Interviewer: The target is a PucR family transcriptional regulator from Streptomyces: MSPIVPSLPPHLVQLGFDYVLAVEAGDDATVARLAPEVEQLPGLLPGIAELIVFPVTALSDDTDPCADSFVLDEVGVIYLMAIREWATHAPAAAAPGIARTVAHFVGQVLADAPTDVVRALQALRDERVARARSVVENVVALHR

The starting antibody Fv is: VH: QVQLQESGPGLVKPSETLSLTCTVSGFSISSIELHWVRQAPGKGLEWLGVISHNGKTNYNTPFTSRLTISVDTSKNQFSLKLSSVTAADTAVYYCARDRADAFDHWGQGTLVTVSS VL: EIVLTQSPDFQSVTPKEKVTITCRASQSVQFLLHWYQQKPDQSPKLLIKHNYVLQSGIPSRFSGSGSGTDFTLTINSLEAEDAATYYCQQGYDNPVTFGQGTKLEIK

The two are predicted to dock like this:
Amino acid sequence: MSPIVPSLPPHLVQLGFDYVLAVEAGDDATVARLAPEVEQLPGLLPGIAELIVFPVTALSDDTDPCADSFVLDEVGVIYLMAIREWATHAPAAAAPGIARTVAHFVGQVLADAPTDVVRALQALRDERVARARSVVENVVALHR
Amino acid sequence: QVQLQESGPGLVKPSETLSLTCTVSGFSISSIELHWVRQAPGKGLEWLGVISHNGKTNYNTPFTSRLTISVDTSKNQFSLKLSSVTAADTAVYYCARDRADAFDHWGQGTLVTVSS
Amino acid sequence: EIVLTQSPDFQSVTPKEKVTITCRASQSVQFLLHWYQQKPDQSPKLLIKHNYVLQSGIPSRFSGSGSGTDFTLTINSLEAEDAATYYCQQGYDNPVTFGQGTKLEIK
């Protein structure tokens, strides 16, 4: 089983990834349509960044990590801390810049080529939404 | 396998210096920070300090005048010295590896008793 | 320094029940909150790092939630082997600090 990722409700996982995708794709109409809801949730884009980065820092087995794995873990933590400080203290209009920074991480760390970033984000969105739905289903089952 | 193991005398007289060694194997010390944490009998965990691979240290405030943490890279060893000990320093002493601000590996701990 | 306050200090629980342990930080630690399990005469064992990341070999019945100042460790169906003391730890700012611990025992 893959490591546990942050618990956001499925509709917010969808919203956050859709916003990042729209910004990365240059889809200004979709960015404008989603912006009011995204801007009222300053924790949303940091949460999306966490959903992207935590599985990367958890991929290495702790039994024999190499120096690059330690650096990736440390940079990942610093990156997430910076994203959250930015989102917390910046005007709501900073949301597209934060989204571009999240997409840039995917492009530099996860995608094999710059043209793969949209495809990678779509795959991440679909997987993370499915995982969020599974968490909700497990909670409902436990209350039965 | 990643392993950390504390060693040193289990009994230290009051006013003397407590001296411990943490021996590391299974990974390179060139990329890690090592922490010392202690636990008095029946009590919680207390952070003492950290040393990086380049020898830079940071000590918890109550210990800044008494604590020295050092590294010997040729032996894959980290050392702790706590001077002027009292009965309040009786505890199990742990070394622990830092990975992204969490302690992912701990030594098994060594009990040090401060008694006349 | 950042003070971590756990609740409860002690809990006696029946197997198969859901257990929650809370950790409250005196100021935001973002996600840099970690959970440890310590059984008698053993070293602490990292269960969850960065509040969300379940460590390898840790059963899926353990989970972390919360953020900022309020964090919860959940054990969804307690097993007898889960009797232990649990600590939270923040790595956001020096000095590193731990919660005072929560002892779970089986009824």
């Amino acid at each position: 089983m893959s490591p546990i990722v942050p618990s956001l409700p499925p509709h917010l996982v969808q919203l956050g990834f859709d916003y990042v995708l729209a910004v990365e794709a240059g889809d200004d109409a979709t960015v404008a349509r989603l912006a009011p809801e995204v801007e009222q949730l300053p924790g949303l884009l940091p949460g999306i960044a966490e959903l992207i980065v935590f599985p990367v820092t958890a991929l290495s087995d702790d039994t024999d990590p190499c120096a690059d794995s330690f650096v990736l873990d440390e940079v990942g933590v610093i990156y997430l801390m910076a994203i959250r400080e930015w989102a917390t203290h910046a005007p709501a209009a900073a949301a597209p810049g934060i989204a571009r920074t999240v997409a840039h991480f995917v492009g530099q760390v996860l995608a094999d080529a710059p043209t793969d970033v949209v495809r990678a984000l779509q795959a991440l969105r679909d997987e993370r939404v499915a995982r969020a739905r599974s968490v909700v289903e497990n909670v409902v089952a436990l209350h039965r | 396998q990643v392993q950390l193991q504390e060693s040193g005398p289990g009994l230290v007289k009051p006013s003397e210096t407590l001296s411990l060694t943490c021996t590391v194997s299974g990974f390179s010390i060139s990329s890690i920070e090592l922490h010392w944490v202690r636990q008095a009998p029946g009590k919680g965990l207390e952070w003492l300090g950290v040393i990086s691979h380049n020898g830079k240290t940071n000590y918890n405030t109550p210990f800044t005048s008494r604590l020295t943490i050092s590294v010997d890279t040729s032996k894959n060893q980290f050392s702790l010295k706590l001077s002027s000990v009292t009965a309040a320093d009786t505890a199990v002493y742990y070394c622990a590896r830092d990975r992204a601000d969490a302690f992912d590996h701990w030594g098994q701990g060594t009990l040090v008793t401060v008694s006349s | 320094e950042i003070v971590l306050t756990q609740s409860p200090d002690f809990q006696s629980v029946t197997p198969k029940e859901k257990v929650t342990i809370t950790c409250r930080a005196s100021q935001s630690v973002q996600f840099l909150l970690h959970w440890y399990q310590q059984k008698p005469d053993q070293s602490p064992k990292l269960l969850i790092k960065h509040n969300y990341v379940l460590q390898s070999g840790i059963p899926s019945r353990f989970s972390g939630s919360g953020s900022g100042t309020d964090f919860t460790l959940t054990i969804n169906s307690l097993e007898a082997e889960d009797a232990a003391t649990y600590y939270c730890q923040q790595g956001y700012d020096n000095p590193v600090t731990f919660g005072q611990g929560t002892k779970l025992e089986i009824k």

Designer: All structures and outcomes here are computed predictions, untested by experiment.

Interviewer: With each chain numbered sequentially, H: and L: marking the heavy and light chains and target residues unprefixed, what do I to L at position H:32 and V to R at position L:53 do?

Designer: They are predicted to weaken binding. H:I32 originally rests against F70, and L:V53 against F54. Either nonpolar contact may suffer, but the mutant cannot be placed reliably, so the cause is unclear.

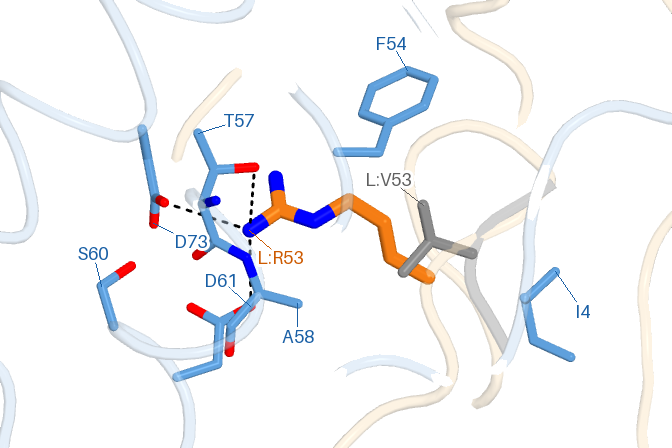
V to R at position L:53, with the old side chain gray, the new one orange, and target residues including I4, F54 and A58 blue. In every panel, a dashed line is a polar contact in that particular model; the description keeps to bonds found in a majority of the models.

Interviewer: What about Y to R at position L:52 with V to Q at position L:53?

Designer: Predicted affinity is higher, and this becomes the working design. Where tyrosine lay against V5 and P6, arginine hydrogen-bonds to S7 and, backbone to backbone, to V5. L:53 trades F54 for I4. The new bonds may explain the gain, though neither edit is isolated.

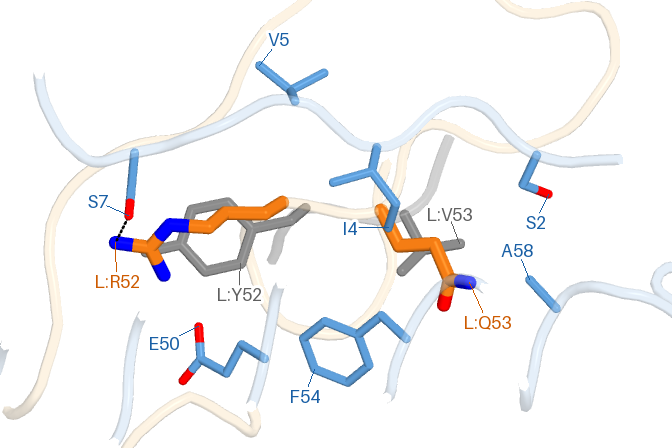
Y to R at position L:52 and V to Q at position L:53, with I4, V5, S7 and F54.

Interviewer: And R to F at position H:99 with R to Y at position L:52?

Designer: Predicted affinity is far lower, with no dependable binding arrangement. The edits remove the arginine that pairs with D73 and the one that bonds to S7.

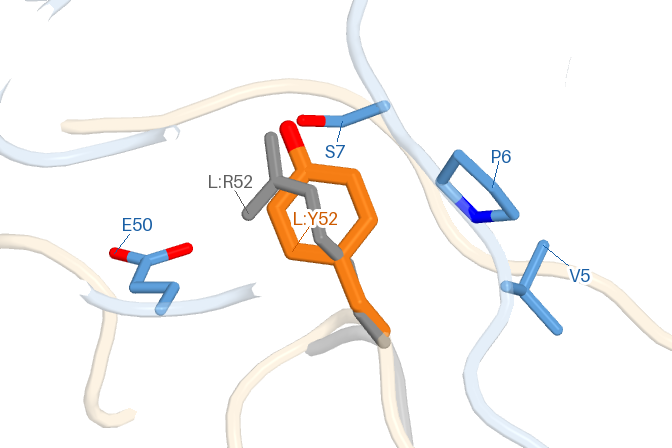
R to Y at position L:52, overlaid on the earlier pose near V5, P6 and S7.

Interviewer: What does R to F at position H:99 do alone?

Designer: It too is predicted to weaken binding greatly, again leaving the placement uncertain. H:R99 lies against P65 and F70, bonds to the S60 backbone and forms a salt bridge with D73. Phenylalanine offers neither polar interaction, which probably explains the loss.

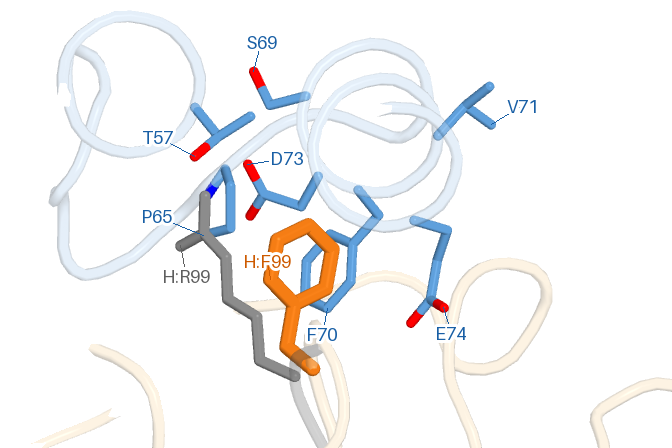
R to F at position H:99, overlaid on the earlier pose near P65, F70 and D73.

Interviewer: How does D to R at position H:101 fare?

Designer: It is predicted to strengthen binding and joins the working design. Aspartate sat near the similarly negative E74, whereas arginine forms a salt bridge with it and touches V77. Repulsion apparently becomes attraction, and H:D98 no longer sits close to E74 either.

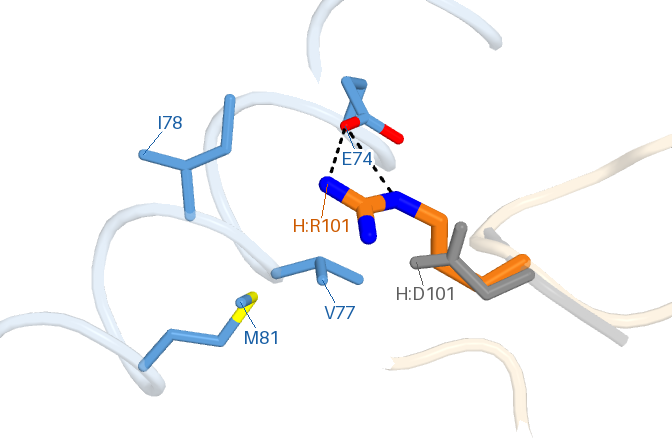
D to R at position H:101, with E74 and V77.

Interviewer: What about F to I at position L:31 with R to T at position L:52?

Designer: This mutant has lower predicted affinity. L:F31 spans F54, V77, L80 and M81, while isoleucine keeps only L80. Threonine loses the S7 bond. The antibody also shifts, separating H:R101 from E74 and V77, so several losses may contribute.

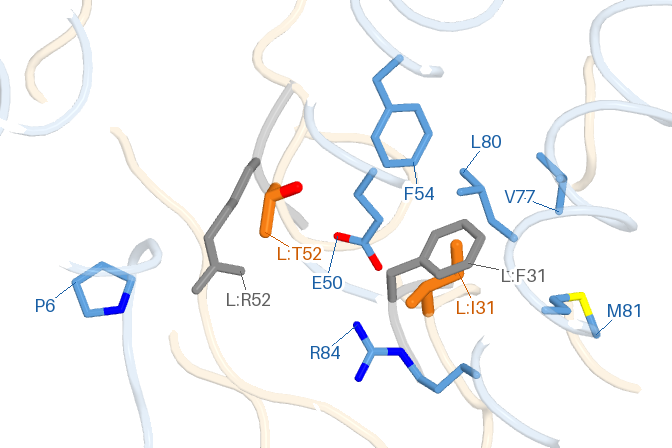
F to I at position L:31 and R to T at position L:52, with P6, E50, F54 and L80.

Interviewer: And R to L at position H:99?

Designer: Binding is predicted to weaken. Leucine still meets F70 and D73, but arginine's salt bridges to D62 and D73 vanish, the pose moves, and H:R101 leaves V77. Nonpolar bulk seems insufficient beside these acids.

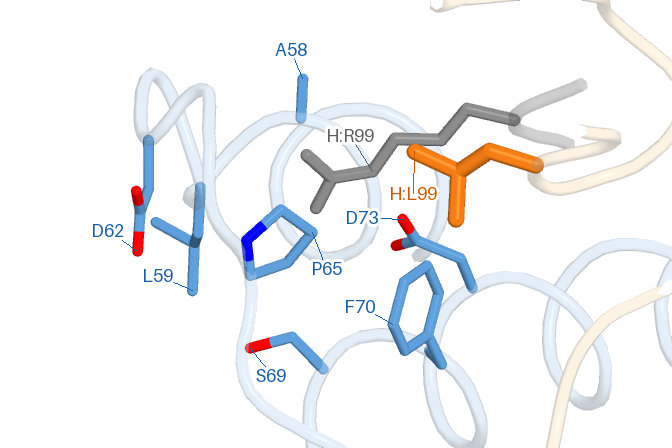
R to L at position H:99, with D62, F70 and D73.

Interviewer: What happens with Q to E at position L:30?

Designer: Predicted affinity is lower. Glutamine hydrogen-bonds to E85 and the M81 backbone and touches R84. Glutamate still rests on M81, but lacks the amide's hydrogen-bond donor and probably repels E85.

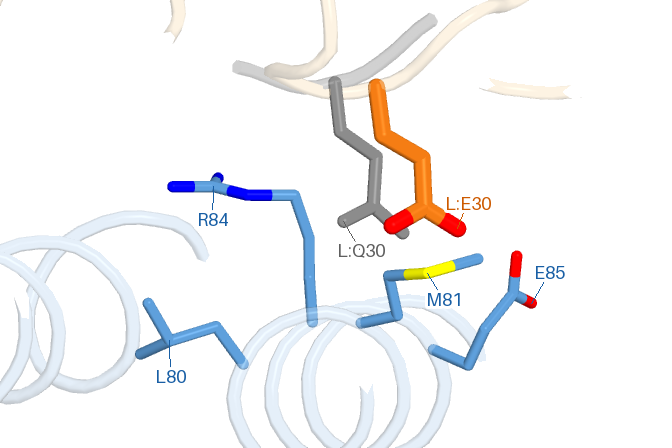
Q to E at position L:30, with M81, R84 and E85.

Interviewer: And Q to I at position L:53?

Designer: Predicted affinity is essentially unchanged, so glutamine stays. It only grazes I4, F54 and L59, while isoleucine settles against I4, F54 and A58. The contacts do not explain why this brings no gain.

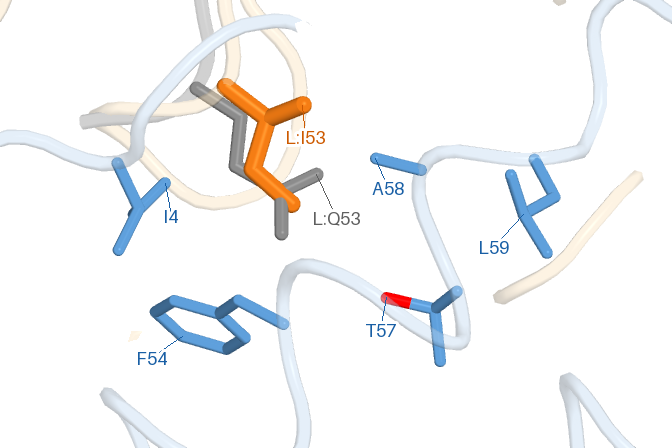
Q to I at position L:53, with I4, F54 and A58.

Interviewer: What about N to Y at position L:51 with Q to V at position L:53?

Designer: The pair is predicted to strengthen binding, and both enter the working design. Asparagine had no lasting contact, but tyrosine hydrogen-bonds to E50 and lies against F54. Valine nestles among I4, F54, A58 and L59. Since isoleucine at L:53 made little difference, tyrosine may matter more, but no mutant isolates it.

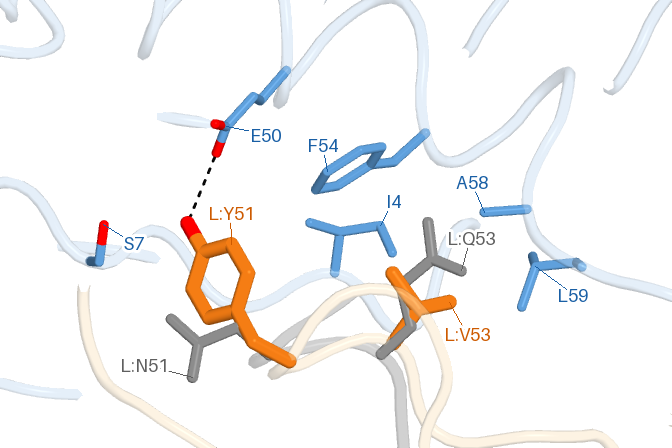
N to Y at position L:51 and Q to V at position L:53, with I4, E50, F54 and A58.

Interviewer: How does F to R at position L:31 fare?

Designer: Predicted affinity is much lower, and no trustworthy pose emerges. The ring covered F54, V77, L80 and M81, a hydrophobic patch where burying a charge is likely costly.

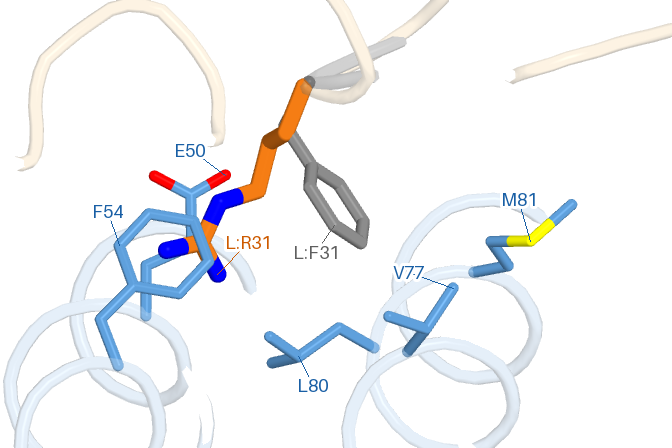
F to R at position L:31, overlaid on the earlier pose near F54, V77, L80 and M81.

Interviewer: And H to L at position L:50?

Designer: That edit is predicted to weaken binding. Histidine touches both F54 and A58, and leucine only F54. The flat ring may fit this space better than a branched side chain.

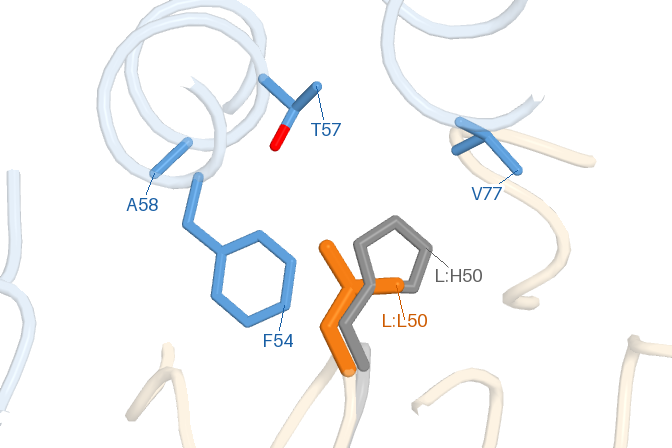
H to L at position L:50, with F54 and A58.

Interviewer: What do R to K at position L:52 and Y to K at position L:92 do?

Designer: They lower predicted affinity. L:K52 keeps the E50 salt bridge and F54 contact but loses the hydrogen bonds to V5 and S7. L:K92 merely brushes M81, where tyrosine rested. Either loss could be responsible.

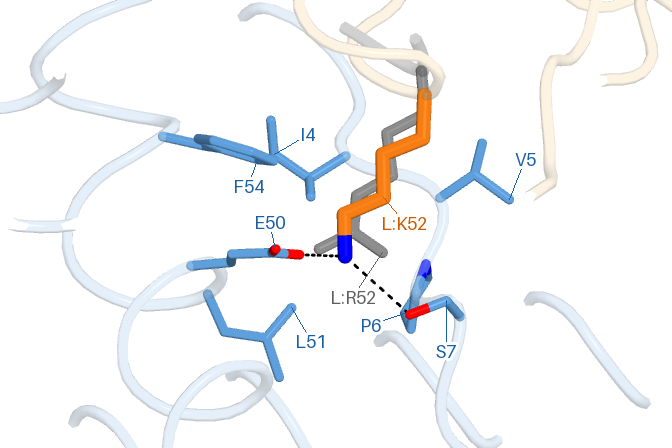
R to K at position L:52, with V5, S7, E50 and F54.

Interviewer: And F to A at position L:31 with K to I at position L:49?

Designer: Binding is predicted to weaken sharply. Alanine reaches only F54, while either residue at framework position L:49 touches A58. Elsewhere, L:Y51 leaves F54, L:R52 loses its V5 bond, and H:R99 exchanges its D62 salt bridge for a backbone hydrogen bond. The missing ring is the likelier cause, though the edits are not separated.

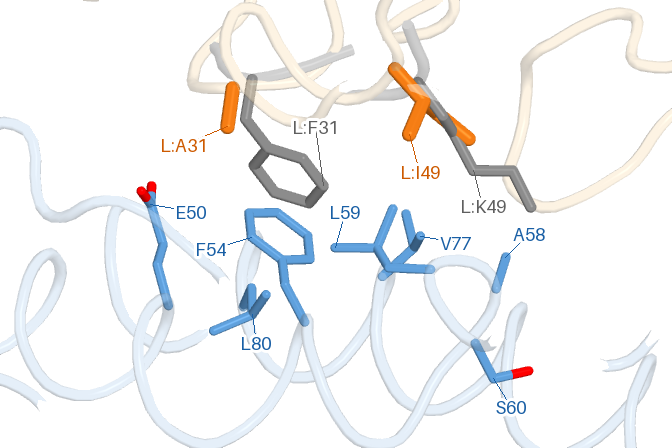
F to A at position L:31 and K to I at position L:49, with F54, A58, V77 and L80.

Interviewer: Where does that leave the working design?

Designer: It is the best overall, differing from the start by H:R101, L:Y51 and L:R52, with valine back at L:53. Its predicted affinity is far higher than the start's, and its interface is modelled with moderate confidence: VH: QVQLQESGPGLVKPSETLSLTCTVSGFSISSIELHWVRQAPGKGLEWLGVISHNGKTNYNTPFTSRLTISVDTSKNQFSLKLSSVTAADTAVYYCARDRARAFDHWGQGTLVTVSS VL: EIVLTQSPDFQSVTPKEKVTITCRASQSVQFLLHWYQQKPDQSPKLLIKHYRVLQSGIPSRFSGSGSGTDFTLTINSLEAEDAATYYCQQGYDNPVTFGQGTKLEIK

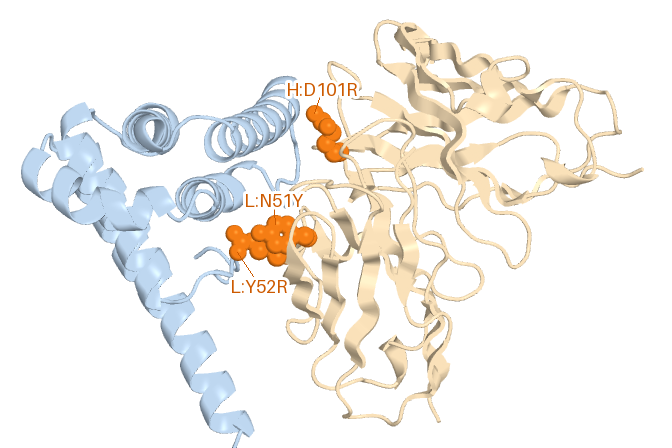
The whole final complex, with the target pale blue, the binder pale orange and side chains that differ from the start as orange spheres.

Interviewer: What does this target want from a binder?

Designer: The predictions favor arginines facing its acids, H:99 at D62 and D73 and H:101 at E74, plus a neutral hydrogen-bond donor, L:Q30, at E85. They favor rings on the hydrophobic surface around F54, namely L:F31 and L:H50.

With support only from paired edits, they also favor L:Y51 and L:R52 near E50, L:Y92 on M81 and H:I32 on F70. L:53 appears to tolerate valine, isoleucine or glutamine. They argue against acids beside E74 or E85, nonpolar replacements at H:99, and a smaller or charged side chain at L:31.